Interviewer: The target is a DUF3954 domain-containing protein from Bacillaceae: MVKTNIENMTAEIDLMKNCLYVVKDGQITAVSAPVSGYGEYTAIWKDGKVLDILKNERVRLMGQEAI

The starting nanobody, numbered sequentially, is: DVQLVESGGGLVQAGGSLRVSCAASGRTSSIESMGWFRQAPGKEREFVAAIDVSSDSTYYADSVKGRFTISRDSAKNTVYLQMNSLKPEDTAVYYCAAISVVYNSEDVDLTVQFYWGQGTQVTVSS

Designer: Every structure and change in binding here is predicted, not measured.

Interviewer: Would valine in place of the binder's Ser33 disrupt binding?

Designer: Yes, predicted binding weakens. In CDR1, serine only grazes the target's Ile6, while valine packs against it. That added hydrophobic contact doesn't explain the loss. Serine stays.

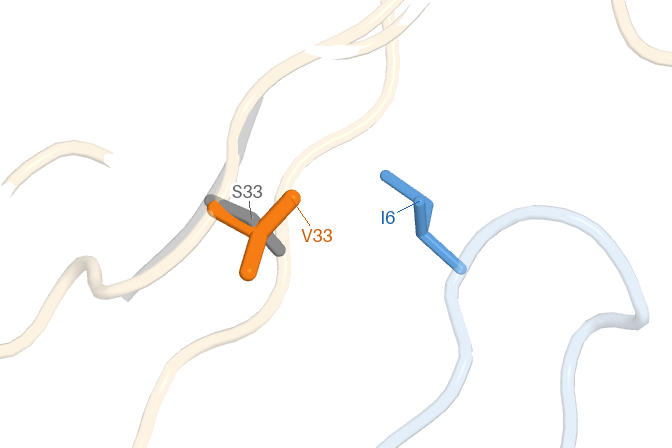
Valine in place of Ser33 near the target's Ile6, with the old side chain gray, the new one orange and target residues blue. These views use one predicted model apiece and draw its polar contacts as dashes; a bond that most other predictions lack is treated as absent in the text.

Interviewer: Is a mutant with tyrosine in place of Val112, in CDR3, likely to gain or lose affinity?

Designer: Likely to lose it. Valine packs against the target's Val2 and Ile28, with a backbone hydrogen bond to Ile28. Tyrosine keeps these, reaches Thr4 and bonds to Val2's backbone, but the binder's Leu110 loses its packing on Val2 and Ala30. The ring may crowd its neighbor, so valine stays.

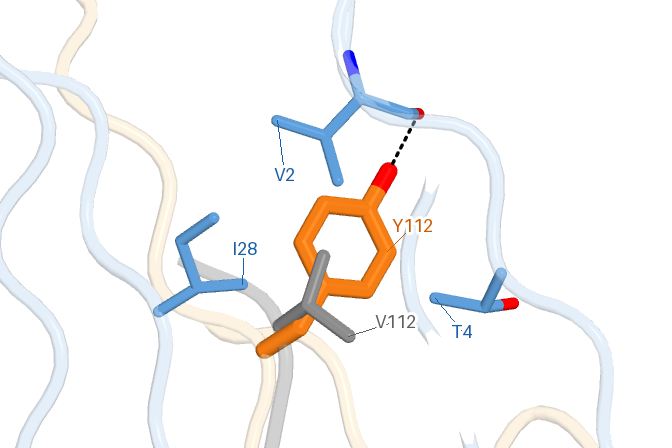
Tyrosine in place of Val112, with the target's Val2, Thr4 and Ile28.

Interviewer: Were the binder to carry phenylalanine in place of Ala97, how would it fare?

Designer: Likely far worse than the baseline, still the starting design. This alanine at the base of CDR3 just brushes the target's Ile6, and the mutant has no reliable bound structure. There is probably no room for a ring.

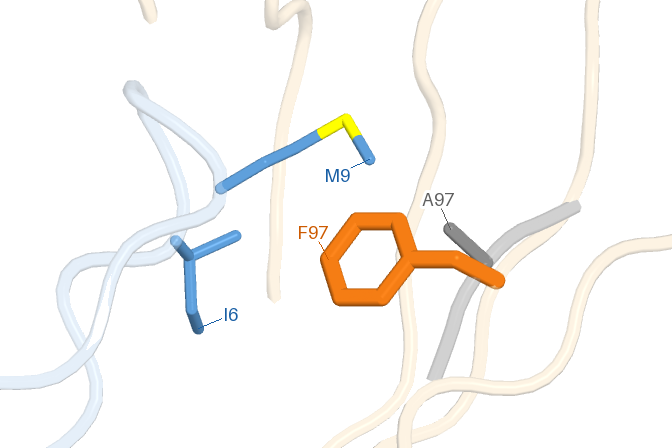
Phenylalanine in place of Ala97, with the target's Ile6 and Met9.

Interviewer: Would glutamine in place of Val101 disrupt binding?

Designer: No, predicted binding looks undisturbed. This CDR3 valine skims the target's Thr4, and glutamine skims both Thr4 and Val2. Such light contact may explain the tolerance. With no gain, the swap is dropped.

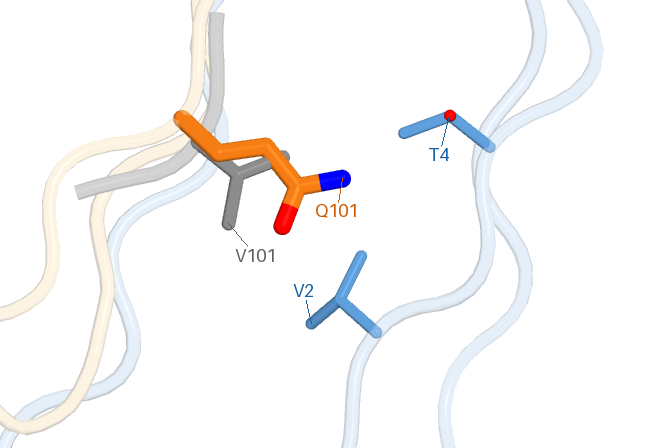
Glutamine in place of Val101, with the target's Val2 and Thr4.

Interviewer: Does aspartate in place of Ser105 gain or lose affinity?

Designer: Likely neither. Neither side chain makes lasting contact with the target from this part of CDR3, so the new charge has no evident partner. The baseline stands.

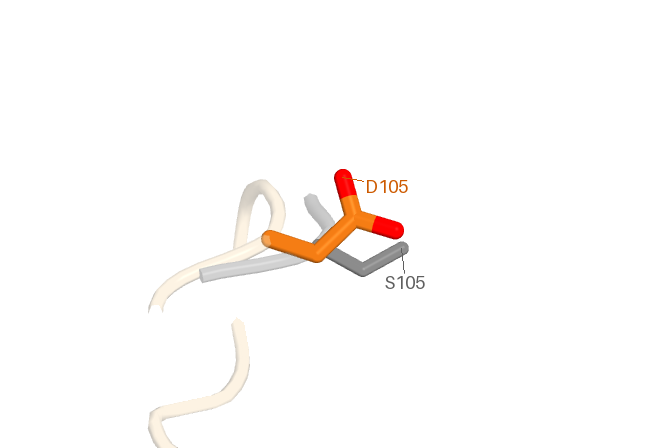
Aspartate in place of Ser105, with no target residue close enough to draw.

Interviewer: How would glutamine in place of Val112 fare against the baseline?

Designer: Likely far worse. Valine nestles against the target's Val2 and Ile28, whereas glutamine yields no dependable model of the complex. A polar amide is presumably a poor match for those hydrophobic neighbors, and it is discarded.

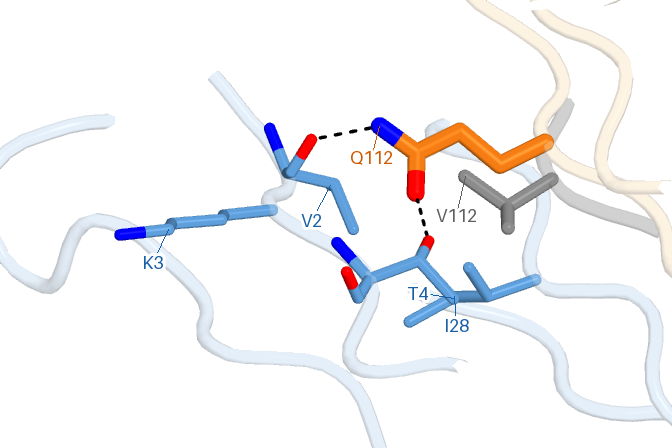
Glutamine in place of Val112, with the target's Val2, Lys3, Thr4 and Ile28.

Interviewer: Would threonine in place of Gln113 disrupt binding?

Designer: No, it enhances predicted binding and becomes the baseline. Both residues pack against and hydrogen-bond to the target's Gln27. Along CDR3, Thr111 gains a hydrogen bond to the target's Thr29 and Phe114 reaches Ala11, though Leu110 loses its packing on Ala30. Threonine's branched side chain favors extended backbones, which may steady this stretch against the target's strand.

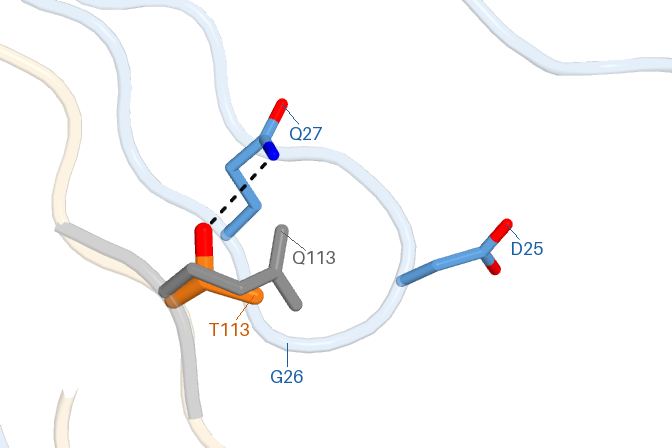
Threonine in place of Gln113, with the target's Asp25, Gly26 and Gln27.

Interviewer: Is isoleucine in place of Thr111 likely to gain or lose affinity?

Designer: Affinity probably holds. Isoleucine keeps the packing on the target's Gln27 and trades the hydrogen bond to Thr29 for packing. The binder's Val108 picks up the target's Val31, while Asp107 loses a salt bridge with Lys55. These changes may cancel, and threonine stays.

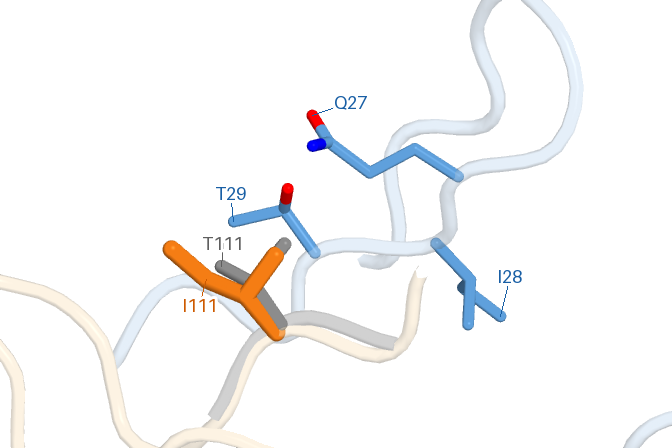
Isoleucine in place of Thr111, with the target's Gln27, Ile28 and Thr29.

Interviewer: Were the binder to carry threonine in place of Val112, how would it do?

Designer: Likely far worse than the baseline. Valine now contacts the target's Val2, Thr4 and Ile28, and with threonine no convincing bound arrangement emerges. The two have nearly the same shape, so the likely cost is burying a hydroxyl where a methyl sat. Valine remains.

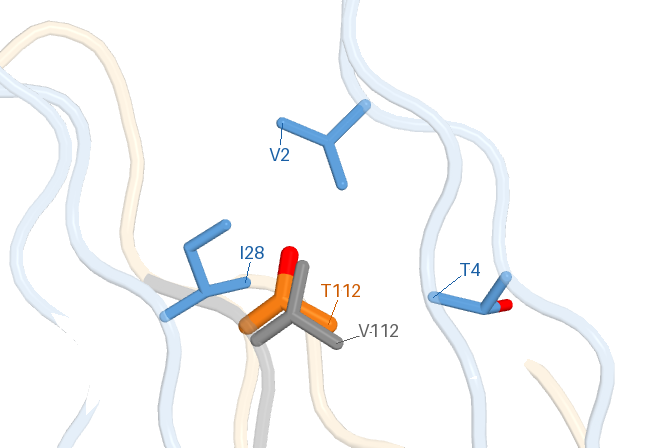
Threonine in place of Val112, with the target's Val2, Thr4 and Ile28.

Interviewer: Would glutamate in place of Ala98 disrupt binding?

Designer: Yes, it is predicted to bind less well and is set aside. This CDR3 alanine lightly touches the target's Met9, and glutamate lightly touches Ile6 instead. Those contacts say little, though a charge may be unwelcome beside hydrophobic residues.

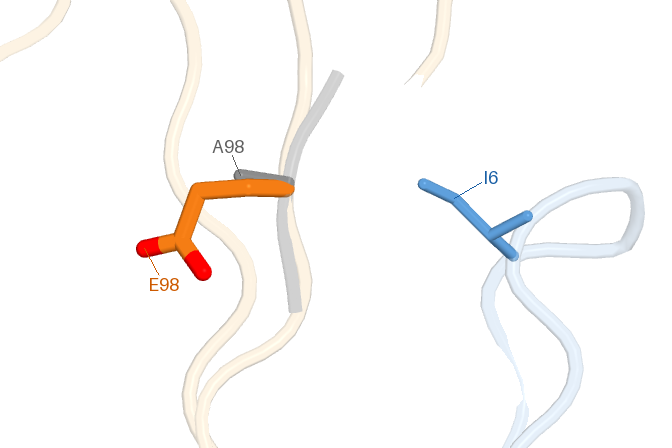
Glutamate in place of Ala98, with the target's Ile6.

Interviewer: Does proline in place of Asp107 gain or lose affinity?

Designer: It likely loses, so aspartate stays. This CDR3 residue holds the target's Lys55 through packing, a backbone hydrogen bond and a salt bridge. Proline, uncharged and lacking a backbone NH, hardly reaches the lysine. The binder's Thr111, Val112 and Phe114 also shed contacts, suggesting the loop loosens.

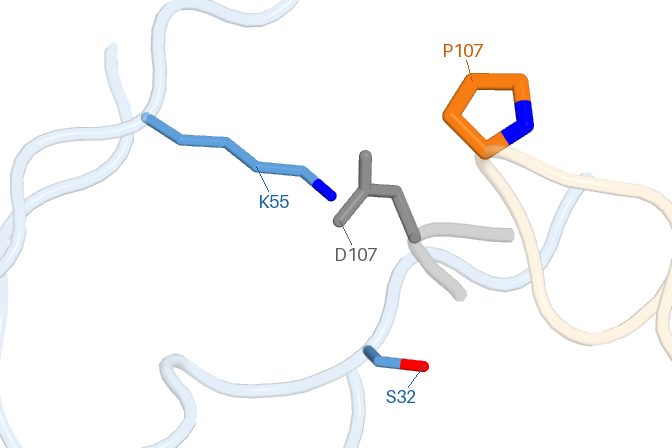
Proline in place of Asp107, with the target's Ser32 and Lys55.

Interviewer: How would a mutant with leucine in place of Phe114 fare?

Designer: Likely better, making it the new baseline. Phenylalanine packs against the target's Met9, Thr10 and Ala11. Leucine packs against Met9 and Gly26, keeping the backbone hydrogen bond to Gly26. The binder's Phe37, Val101 and Tyr103 gain contacts with Ile6, Val2 and Met1 respectively, while its Ala50, Ala97 and Ile99 lose some with Ile6 or Met9. The smaller side chain may let the target's N-terminal segment settle differently.

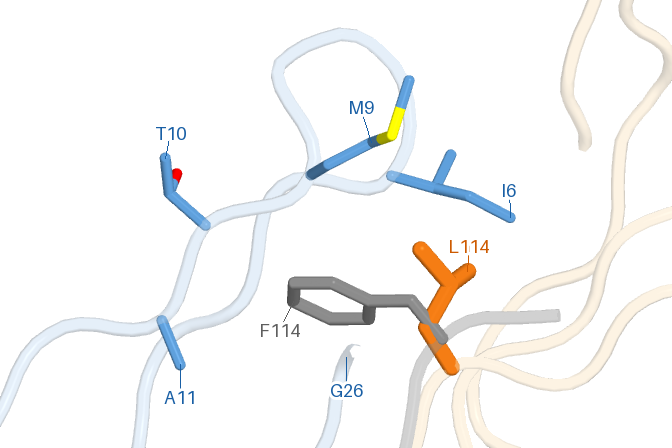
Leucine in place of Phe114, with the target's Ile6, Met9, Thr10, Ala11 and Gly26.

Interviewer: On this baseline, would isoleucine in place of Thr111 disrupt binding?

Designer: No, predicted binding looks much the same. Either residue rests against the target's Gln27, although the binder's Asp107 loses its packing on Lys55. A branched side chain seems to serve here, polar or not. Threonine is retained.

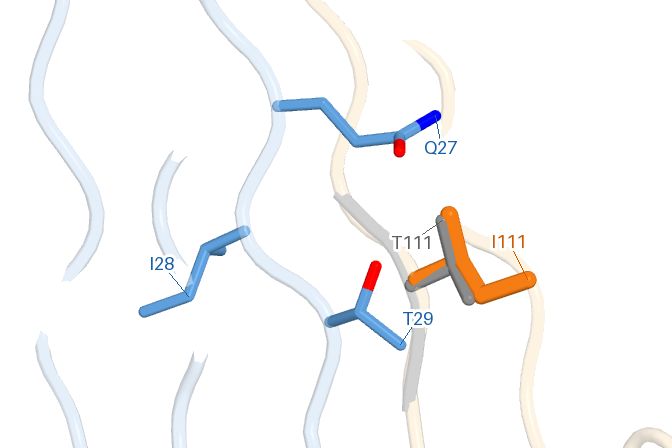
Isoleucine in place of Thr111 on the Leu114 baseline, with the target's Gln27, Ile28 and Thr29.

Interviewer: Is histidine in place of Gly35 likely to gain or lose affinity?

Designer: Likely to lose a great deal. This CDR1 glycine makes only glancing contact with the target's Ile6, and histidine leaves no trustworthy model of the complex. A ring may fill space that Ile6 needs, so glycine stays.

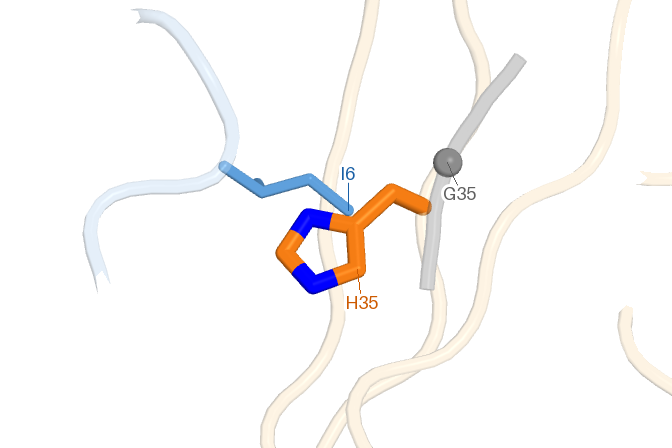
Histidine in place of Gly35, with the target's Ile6.

Interviewer: Were the binder to carry phenylalanine in place of Leu110, how would it fare?

Designer: Likely better, and it takes over as the baseline. Leucine packs against the target's Val2 and bonds to Ala30 backbone to backbone. Phenylalanine keeps both and adds packing on Tyr21 and Ala30, apparently filling a hydrophobic space more fully. The binder's Val112 gains contact with Thr4 and Ala11, while Val101 lets go of Val2.

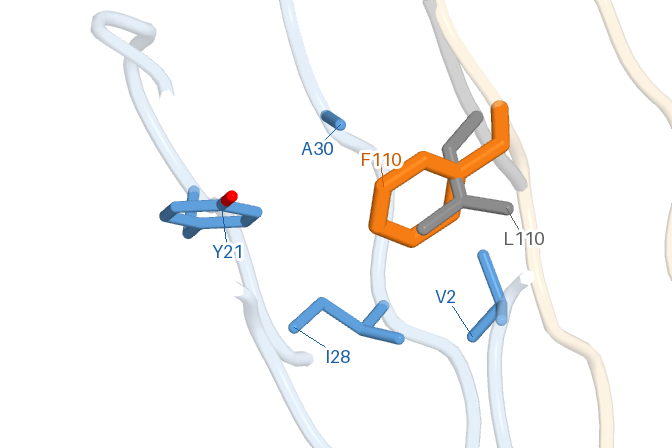
Phenylalanine in place of Leu110, with the target's Val2, Tyr21, Ile28 and Ala30.

Interviewer: Would leucine in place of Val112 disrupt binding?

Designer: Yes, predicted binding drops. Leucine retains valine's contacts with the target's Thr4 and Ile28, including the backbone bond, but loses Ala11, and the binder's Phe37 slips off Glu7. Being hydrophobic seems insufficient without valine's compact shape, so valine is kept.

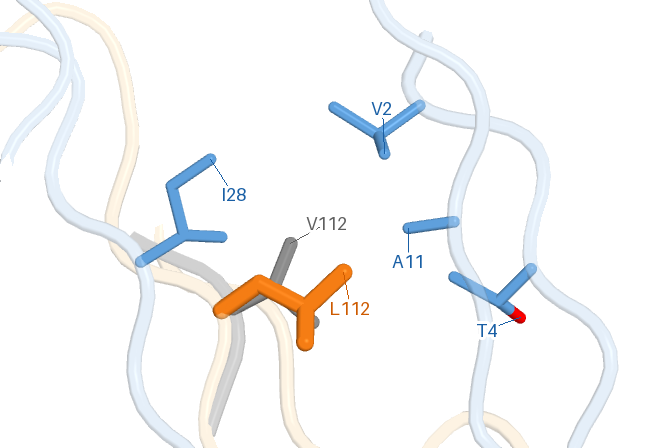
Leucine in place of Val112, with the target's Val2, Thr4, Ala11 and Ile28.

Interviewer: Does proline in place of Phe110 gain or lose affinity?

Designer: It likely loses heavily and is dropped. Of phenylalanine's contacts with the target's Val2, Tyr21 and Ala30, only Val2 survives. The backbone bond to Ala30 goes too, plausibly because proline has no NH to donate. The binder's Asp107 also loses its backbone bond to Ser32 and salt bridge with Lys55, and Tyr103 leaves Val2.

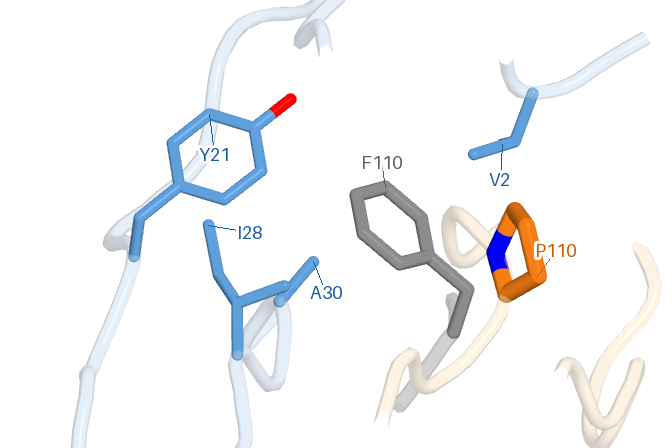
Proline in place of Phe110, with the target's Val2, Tyr21, Ile28 and Ala30.

Interviewer: Which design comes out best?

Designer: The one with threonine in place of Gln113, leucine in place of Phe114 and phenylalanine in place of Leu110. It is predicted to bind far better than the start, with a confidently modelled interface: DVQLVESGGGLVQAGGSLRVSCAASGRTSSIESMGWFRQAPGKEREFVAAIDVSSDSTYYADSVKGRFTISRDSAKNTVYLQMNSLKPEDTAVYYCAAISVVYNSEDVDFTVTLYWGQGTQVTVSS

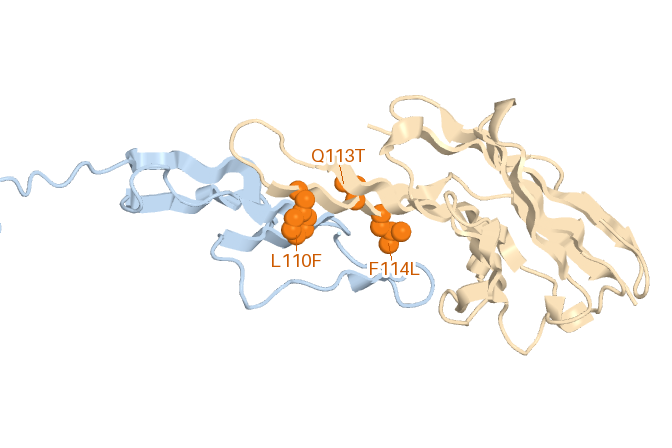
The final complex, with the target pale blue, the binder pale orange and the side chains changed from the start as orange spheres.

Interviewer: What does this target want from a binder?

Designer: The predictions favor an extended CDR3 paired with the target's backbone, with binder positions 107, 109, 110, 112 and 114 bonding to Ser32, Ala30, Ile28 and Gly26. Three hydrophobic side chains anchor it: an aromatic ring at 110 against Val2 and Tyr21, a compact valine at 112 against Thr4, Ala11 and Ile28, and leucine rather than phenylalanine at 114 against Met9. Threonine suits 113, beside Gln27, and aspartate at 107 pairs with Lys55. The binder's framework residues Phe37, Phe47 and Trp116, together with Ile99, cover the target's Thr4, Ile6, Glu7 and Met9, though none of the four is varied here.

Binder positions 101, 105 and 111 tolerate the swaps tried. The predictions disfavor polar or larger residues at 112, proline at 107 or 110, and enlarging the small residues at 33, 35, 97 and 98, near the target's Ile6 and Met9.